Shaping a minibinder against an Acinetobacter phage tail assembly chaperone

Our target is a phage tail assembly chaperone from Acinetobacter, or possibly one domain of it: MAKTKEQAVNAESIKKFNLQDIAKGALVGSIRNLPVEFYHDGEKVSVDIRVKQLPYKVTEPLFTRLNKGEDVVAEWLSLTLVNDEGDIYLTKEQVDEYFTQSLAGAIFNVVTGLEAVAKDKQGKLN

We start from this 63-residue minibinder: SAEILRERFRAFAIAYVLLIRRSSDPEERADLRAQYQEVLRAFQAGGISAEEGERVWRELWAQ

Predicted structure:
């Protein structure tokens, strides 16, 4: 039953928030369901992930550590990937042990940053 | 800001260098490079030049 990607795009492609709700944490912990494609055994394959939105106070130190060359990818994924109940269910060690590099990269691309880059682009219109 | 954009781009580039270095599979490494190119395109739309992208990538691989 995916009330489908098409419906979400057509009907509510821009979700509206207000700052009072945001100050109460409405953005933090929101969950997105996303397909992620990656390469495995000679084929492009797909997995659906559930991503819990992390607050700025968590992500900024991770970016700082990464800029220093620290390998934070598995830790980052362990903080943001959730099960069907919305709960954290992977440790950093499980991500290190069980994720291939292609999978880790594909998920990292999705969870970390393209929207932040796009928002800088919006600031250029005036 | 442009400084924040460049720092974010550099962090992403470092992540992909680290991921690629950990892979011994040439096809996986090629996939990771393709993933990096997708990230680079997003940052270029935000203002990172192709020249800066290439320079950062080469510097990180030289380390």
């Amino acid at each position: 039953m995916a009330k489908t990607k098409e419906q979400a795009v057509n009907a509510e492609s821009i979700k509206k928030f207000n700052l009072q709700d945001i100050a109460k944490g409405a953005l933090v912990g929101s969950i997105r369901n996303l397909p992620v494609e990656f390469y495995h055994d000679g084929e492009k394959v797909s997995v659906d992930i559930r991503v819990k939105q992390l607050p700025y106070k968590v992500t900024e130190p991770l970016f700082t550590r990464l800029n220093k060359g620290e390998d934070v990818v598995a830790e980052w994924l362990s903080l943001t990937l959730v099960n069907d109940e919305g709960d954290i269910y992977l440790t950093k060690e499980q991500v290190d042990e069980y994720f291939t590099q292609s999978l880790a990269g594909a998920i990292f691309n999705v969870v970390t940053g393209l929207e932040a880059v796009a928002k800088d682009k919006q600031g250029k219109l005036n | 800001s442009a400084e924040i954009l460049r720092e974010r781009f550099r962090a992403f580039a470092i992540a992909y260098v680290l991921l690629i270095r950990r892979s011994s599979d040439p096809e996986e490494r090629a996939d990771l490079r393709a993933q990096y190119q997708e990230v680079l395109r997003a940052f270029q739309a935000g203002g990172i030049s192709a020249e800066e992208g290439e320079r950062v990538w080469r510097e990180l691989w030289a380390q």

The site is mostly helical. The binder's first helix lies across the target's Phe63, Leu66 and Phe108, with Glu60, Asn67 and Asp71 offering polar contacts. Its second helix meets the target's Tyr39 and the stretch from Gln101 to Asn109.

Each step changes the best binder so far, which we call the template. However plausible they look, the structures and binding effects here are all predicted, and none is measured.

Step 1. We begin with p.Ile14Arg + p.Glu38Arg, and computed binding goes down. Ile14, in the first helix, rests on the target's Leu66 and Asn67. Arginine keeps Leu66 and hydrogen-bonds to its backbone, but trades Asn67 for Gly69. Binder position 38 has no lasting contact either way, although that doesn't clear it of blame.

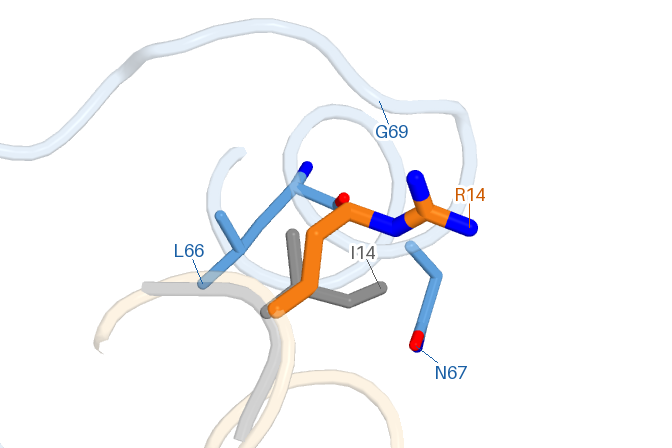
The change p.Ile14Arg, with the old side chain gray, the new one orange, and target residues Leu66, Asn67 and Gly69 blue. Here and below, any dashes link polar atoms that lie close in one sampled model; the text follows the consensus of the predictions, so the two can differ.

Step 2. With p.Leu18Val, predicted binding is much weaker. Both side chains touch the target's Asp71 from the first helix, so the contacts don't explain the drop. Valine is shorter and less comfortable in a helix, which may matter.

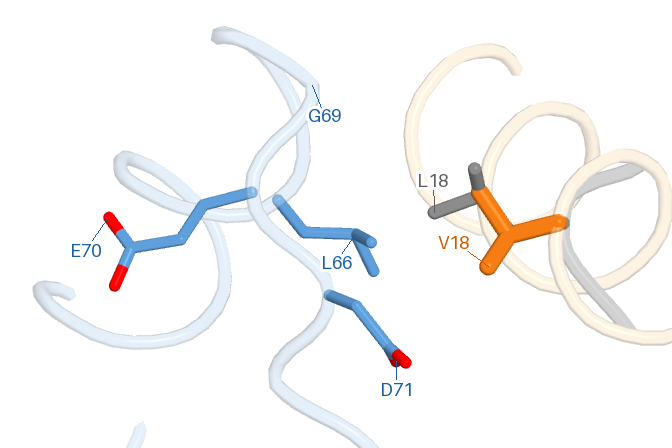
The change p.Leu18Val beside target Leu66, Gly69, Glu70 and Asp71.

Step 3. In the second helix, p.Glu38Asp + p.Phe43Asn ranks lower. Neither original residue has a steady partner, and Asn43 only grazes the target's Leu114. Meanwhile, binder Ala11 loses the target's Phe63. Both new residues are poor helix formers, so the cost could lie in the binder's own fold.

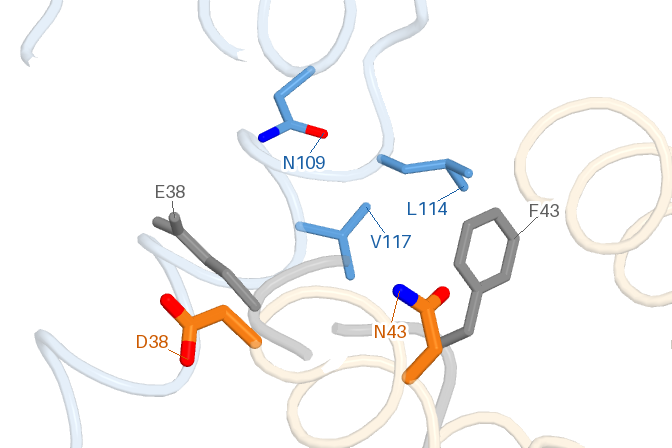
The changes p.Glu38Asp + p.Phe43Asn with target Asn109, Leu114 and Val117.

Step 4. Next comes p.Phe12Arg + p.Glu27Gly, and computed binding goes up. Phe12 lies against the target's Phe63, Phe108 and Thr112, whereas arginine hydrogen-bonds to both the backbone and the side chain of Thr112. Gly27 gives up a hydrogen bond to the target's Tyr39, and binder Glu28 now leans on that ring. A long hydrogen-bond donor plausibly suits Thr112, but we can't divide the credit. Both changes enter the template.

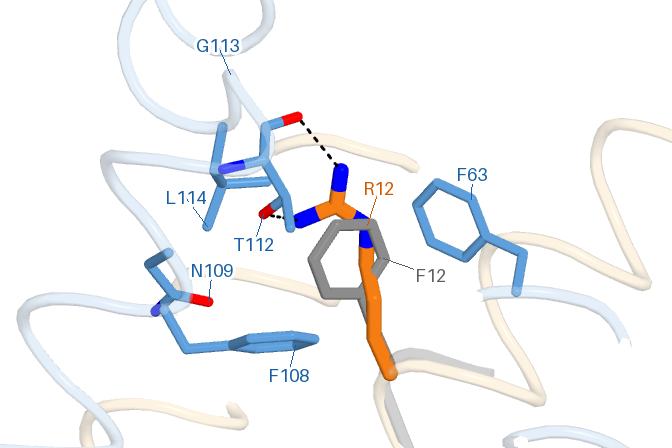
The change p.Phe12Arg among target residues including Phe63, Phe108 and Thr112.

Step 5. The change p.Ala11Leu is computed to be very unfavorable. Leucine still touches the target's Phe63 and Leu66, but the hydrogen bonds involving backbone between binder positions 7, 10 and 11 and the target's Asn67 disappear. Alanine's small size probably lets the first helix sit close enough to make them.

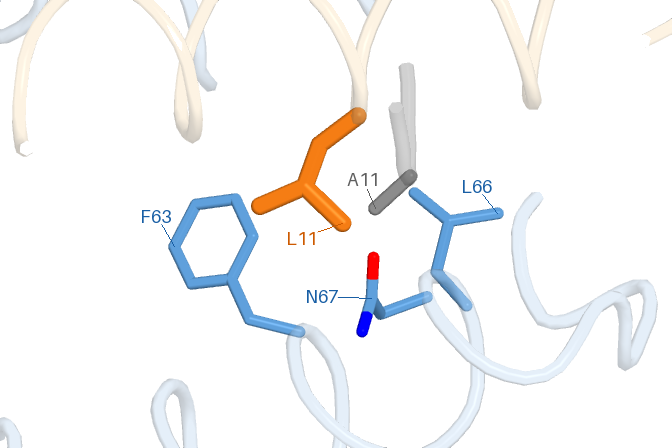
The change p.Ala11Leu against target Phe63, Leu66 and Asn67.

Step 6. With p.Arg8Leu + p.Arg10His, the design is less likely to bind, by the model. Leu8 stays against the target's Phe63 but cannot replace the salt bridge to its Glu60. His10 keeps one hydrogen bond to the target's Asn67 and loses the one to its backbone. Either polar loss could contribute.

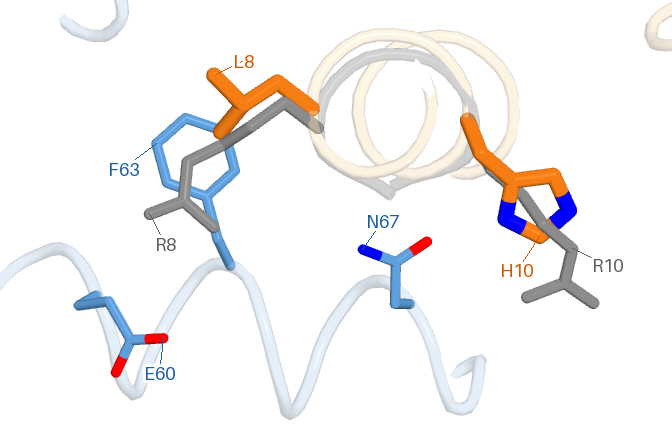
The changes p.Arg8Leu + p.Arg10His with target Glu60, Phe63 and Asn67.

Step 7. The pair p.Arg12Ser + p.Gly27Glu ranks far lower. Ser12 exchanges the bonds to the target's Thr112 for contacts with Asn109 and Leu114, while Glu27 lands near the target's Asp41, where like charges may repel. The whole binder shifts, and its Glu7 and Arg10 lose their bonds to the target's Asn67.

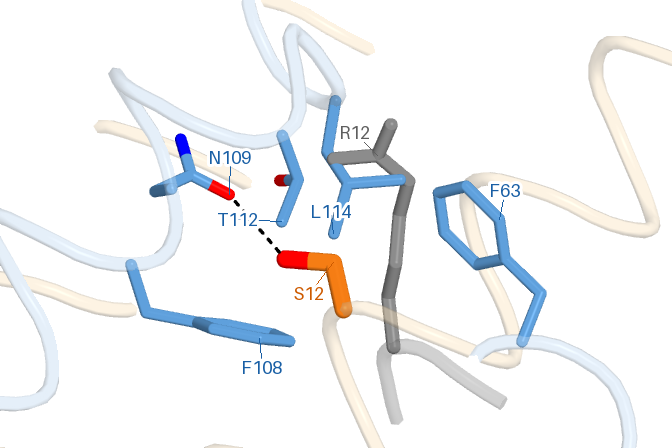
The change p.Arg12Ser among target residues including Asn109, Thr112 and Leu114.

Step 8. After p.Glu28Thr, predicted binding is weaker. Glu28, early in the second helix, lies against the target's Tyr39 and hydrogen-bonds to the backbone of Gln101 and Ser102. Threonine merely brushes those last two. A carboxylate suits the free amide groups at the start of a helix, which is probably what the target offers here.

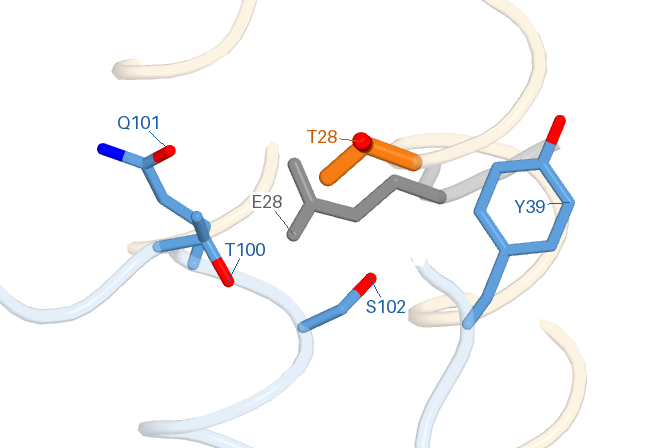
The change p.Glu28Thr beside target Tyr39, Thr100, Gln101 and Ser102.

Step 9. With p.Leu18Tyr + p.Gly27Thr, computed binding is about unchanged. Tyr18 keeps the contact with the target's Asp71 and adds a hydrogen bond to the backbone of Gly69. Thr27 makes little contact, and binder Glu28 slips off the target's Tyr39. Gains and losses may cancel, and we keep the template.

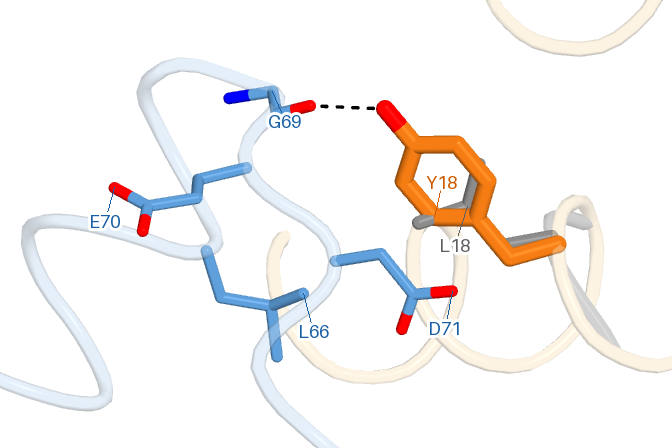
The change p.Leu18Tyr beside target Leu66, Gly69, Glu70 and Asp71.

Step 10. The pair p.Leu19Thr + p.Asp25Met makes the design far less likely to bind, by the model. In the template, Leu19 rests on the target's Gln101, and the loop residue Asp25 grazes the target's Tyr39. The variant cannot be placed reliably, so we have no new contacts to read. Losing hydrophobic bulk at position 19 is one possible cause.

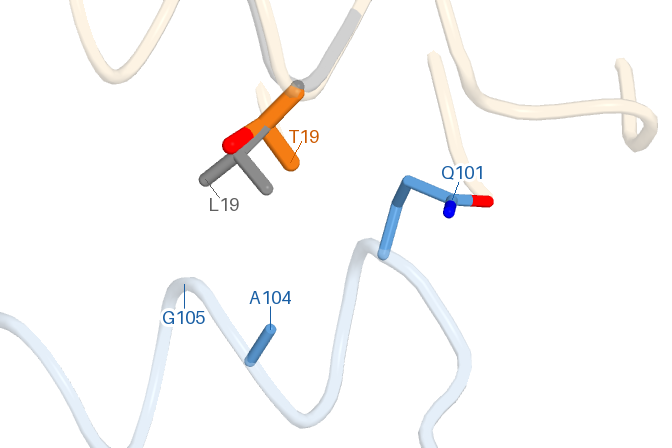
The change p.Leu19Thr, laid onto the template's pose, with target Gln101, Ala104 and Gly105.

Step 11. For p.Arg12Val + p.Glu28Asp, computed binding goes down sharply. Valine touches the target's Leu114, but its side chain cannot hydrogen-bond to Thr112. Aspartate keeps the charge yet, one carbon shorter, misses the backbone bonds to the target's Gln101 and Ser102. Both binder helices lose polar contacts at once, which may explain the size of the fall.

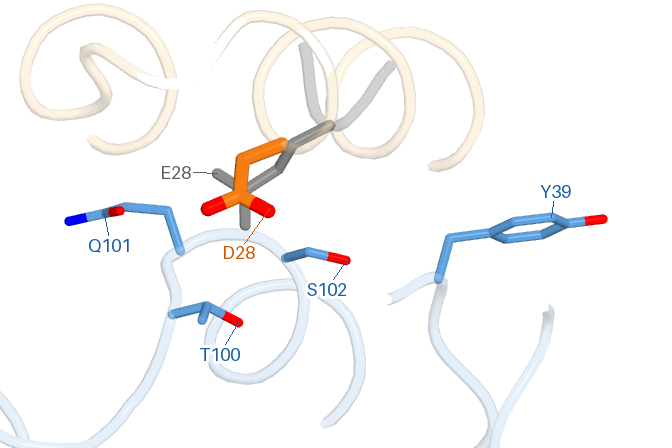
The change p.Glu28Asp beside target Tyr39, Thr100, Gln101 and Ser102.

Step 12. On its own, p.Glu28Ala ranks lower. Alanine holds none of glutamate's contacts with the target's Tyr39, Gln101 and Ser102, and a new bond from binder Arg22 to Gln101 apparently doesn't compensate. Taken with threonine and aspartate, this suggests that the position needs both reach and a carboxylate.

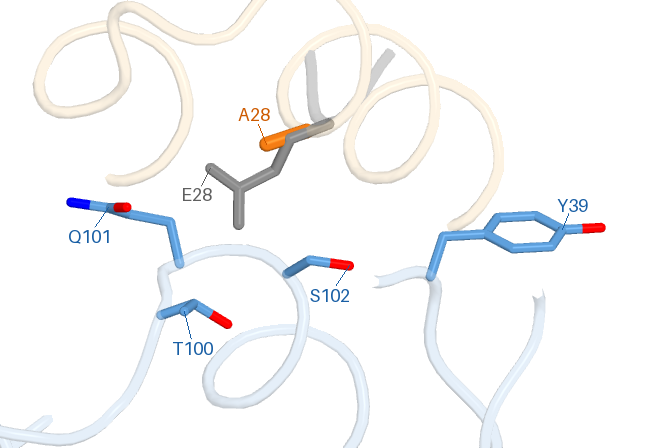
The change p.Glu28Ala beside target Tyr39, Thr100, Gln101 and Ser102.

Step 13. With p.Leu19Phe, predicted binding is stronger. Leucine reaches only the target's Gln101, while the ring also covers Val73, Ala104 and Gly105. Those small residues seem to leave a hollow that a broad hydrophobic side chain can fill from the first helix. This change stands alone, so it earns the credit, and it joins the template.

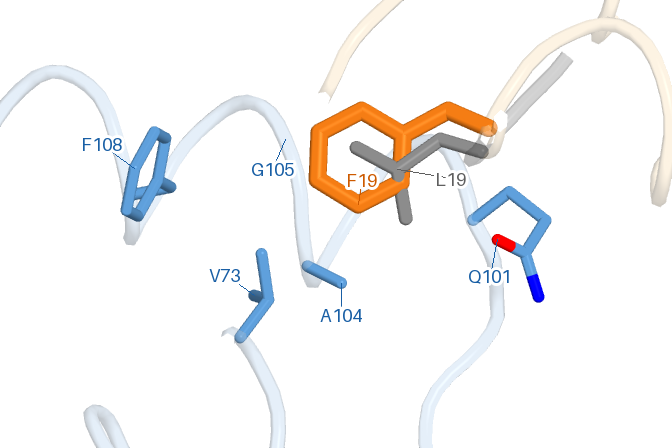
The change p.Leu19Phe among target Val73, Gln101, Ala104, Gly105 and Phe108.

Step 14. The pair p.Ser23His + p.Gln35Ile is computed to be strongly unfavorable. Ser23, in the binder's loop, touches the target's Gln101. Gln35, in the second helix, hydrogen-bonds to the target's Ser102 and Ala106, which an isoleucine side chain cannot do. Histidine might also crowd the loop, but with no dependable pose for the variant, both explanations remain guesses.

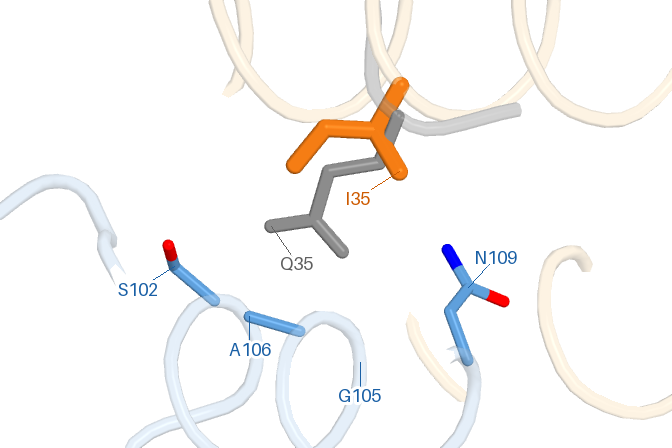
The change p.Gln35Ile, laid onto the template's pose, with target Ser102, Gly105, Ala106 and Asn109.

Step 15. Now take p.Leu18Arg + p.Gly46Ala, which ranks higher. Where leucine leans on the target's Asp71, arginine hydrogen-bonds to the backbone of Gly69 and Glu70, and its charge may suit that acidic loop. Ala46 only skims the target's Val117, though it could steady the second helix. Either might supply the gain, and the template takes both.

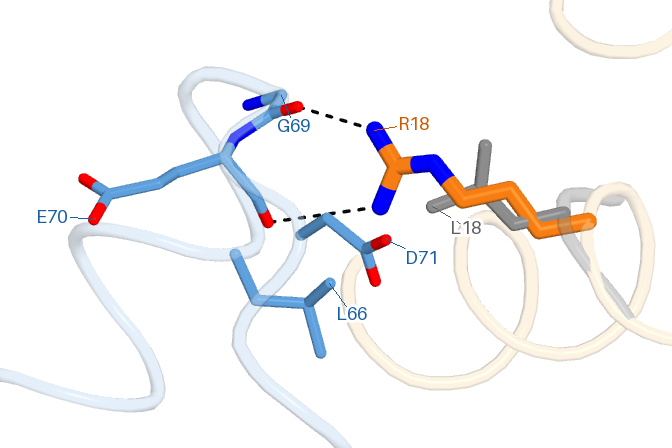
The change p.Leu18Arg beside target Leu66, Gly69, Glu70 and Asp71.

Step 16. With p.Arg12Ser + p.Glu28Trp, predicted binding is far weaker. We remove the side chains that bond to the target's Thr112 and to the backbone of Gln101 and Ser102. No trustworthy pose emerges, but serine is probably too short for the first job, and bulky tryptophan lacks the carboxylate for the second.

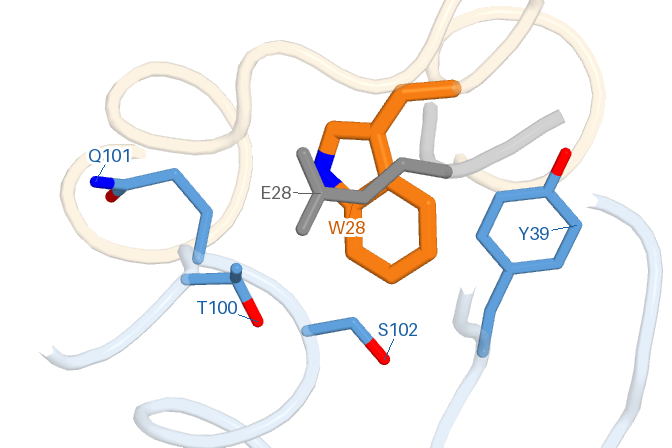
The change p.Glu28Trp, laid onto the template's pose, with target Tyr39, Thr100, Gln101 and Ser102.

The best design is the template from step 15, carrying p.Phe12Arg + p.Leu18Arg + p.Leu19Phe + p.Glu27Gly + p.Gly46Ala. It ranks far higher than the start, and its interface is predicted with confidence. Here is its sequence: SAEILRERFRARAIAYVRFIRRSSDPGERADLRAQYQEVLRAFQAAGISAEEGERVWRELWAQ

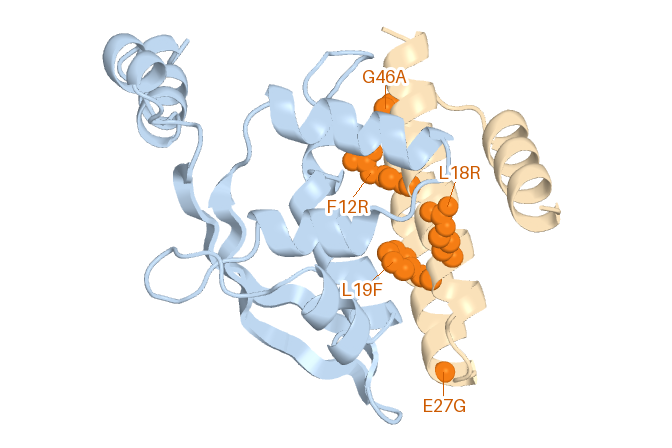
The whole final complex, with the target pale blue, the binder pale orange, and side chains that differ from the start as orange spheres.

So what does this target want? On the binder's first helix, the predictions favor a small alanine at 11, close to the target's Phe63 and Leu66, and an aromatic ring at 19, over Ala104 and Gly105. They also favor arginines at binder positions 8, 10, 12 and 18, reaching the target's Glu60, Asn67, Thr112 and the loop around Gly69, respectively, although that evidence comes from paired changes.

On the second helix, they favor glutamate at 28 for the backbone of the target's Gln101 and Ser102 and, less certainly, glutamine at 35 for Ser102 and Ala106. They argue against bulk at binder position 11, a short branched residue at 18, and trading the long polar side chains for ones that cannot reach or bond to the same partners.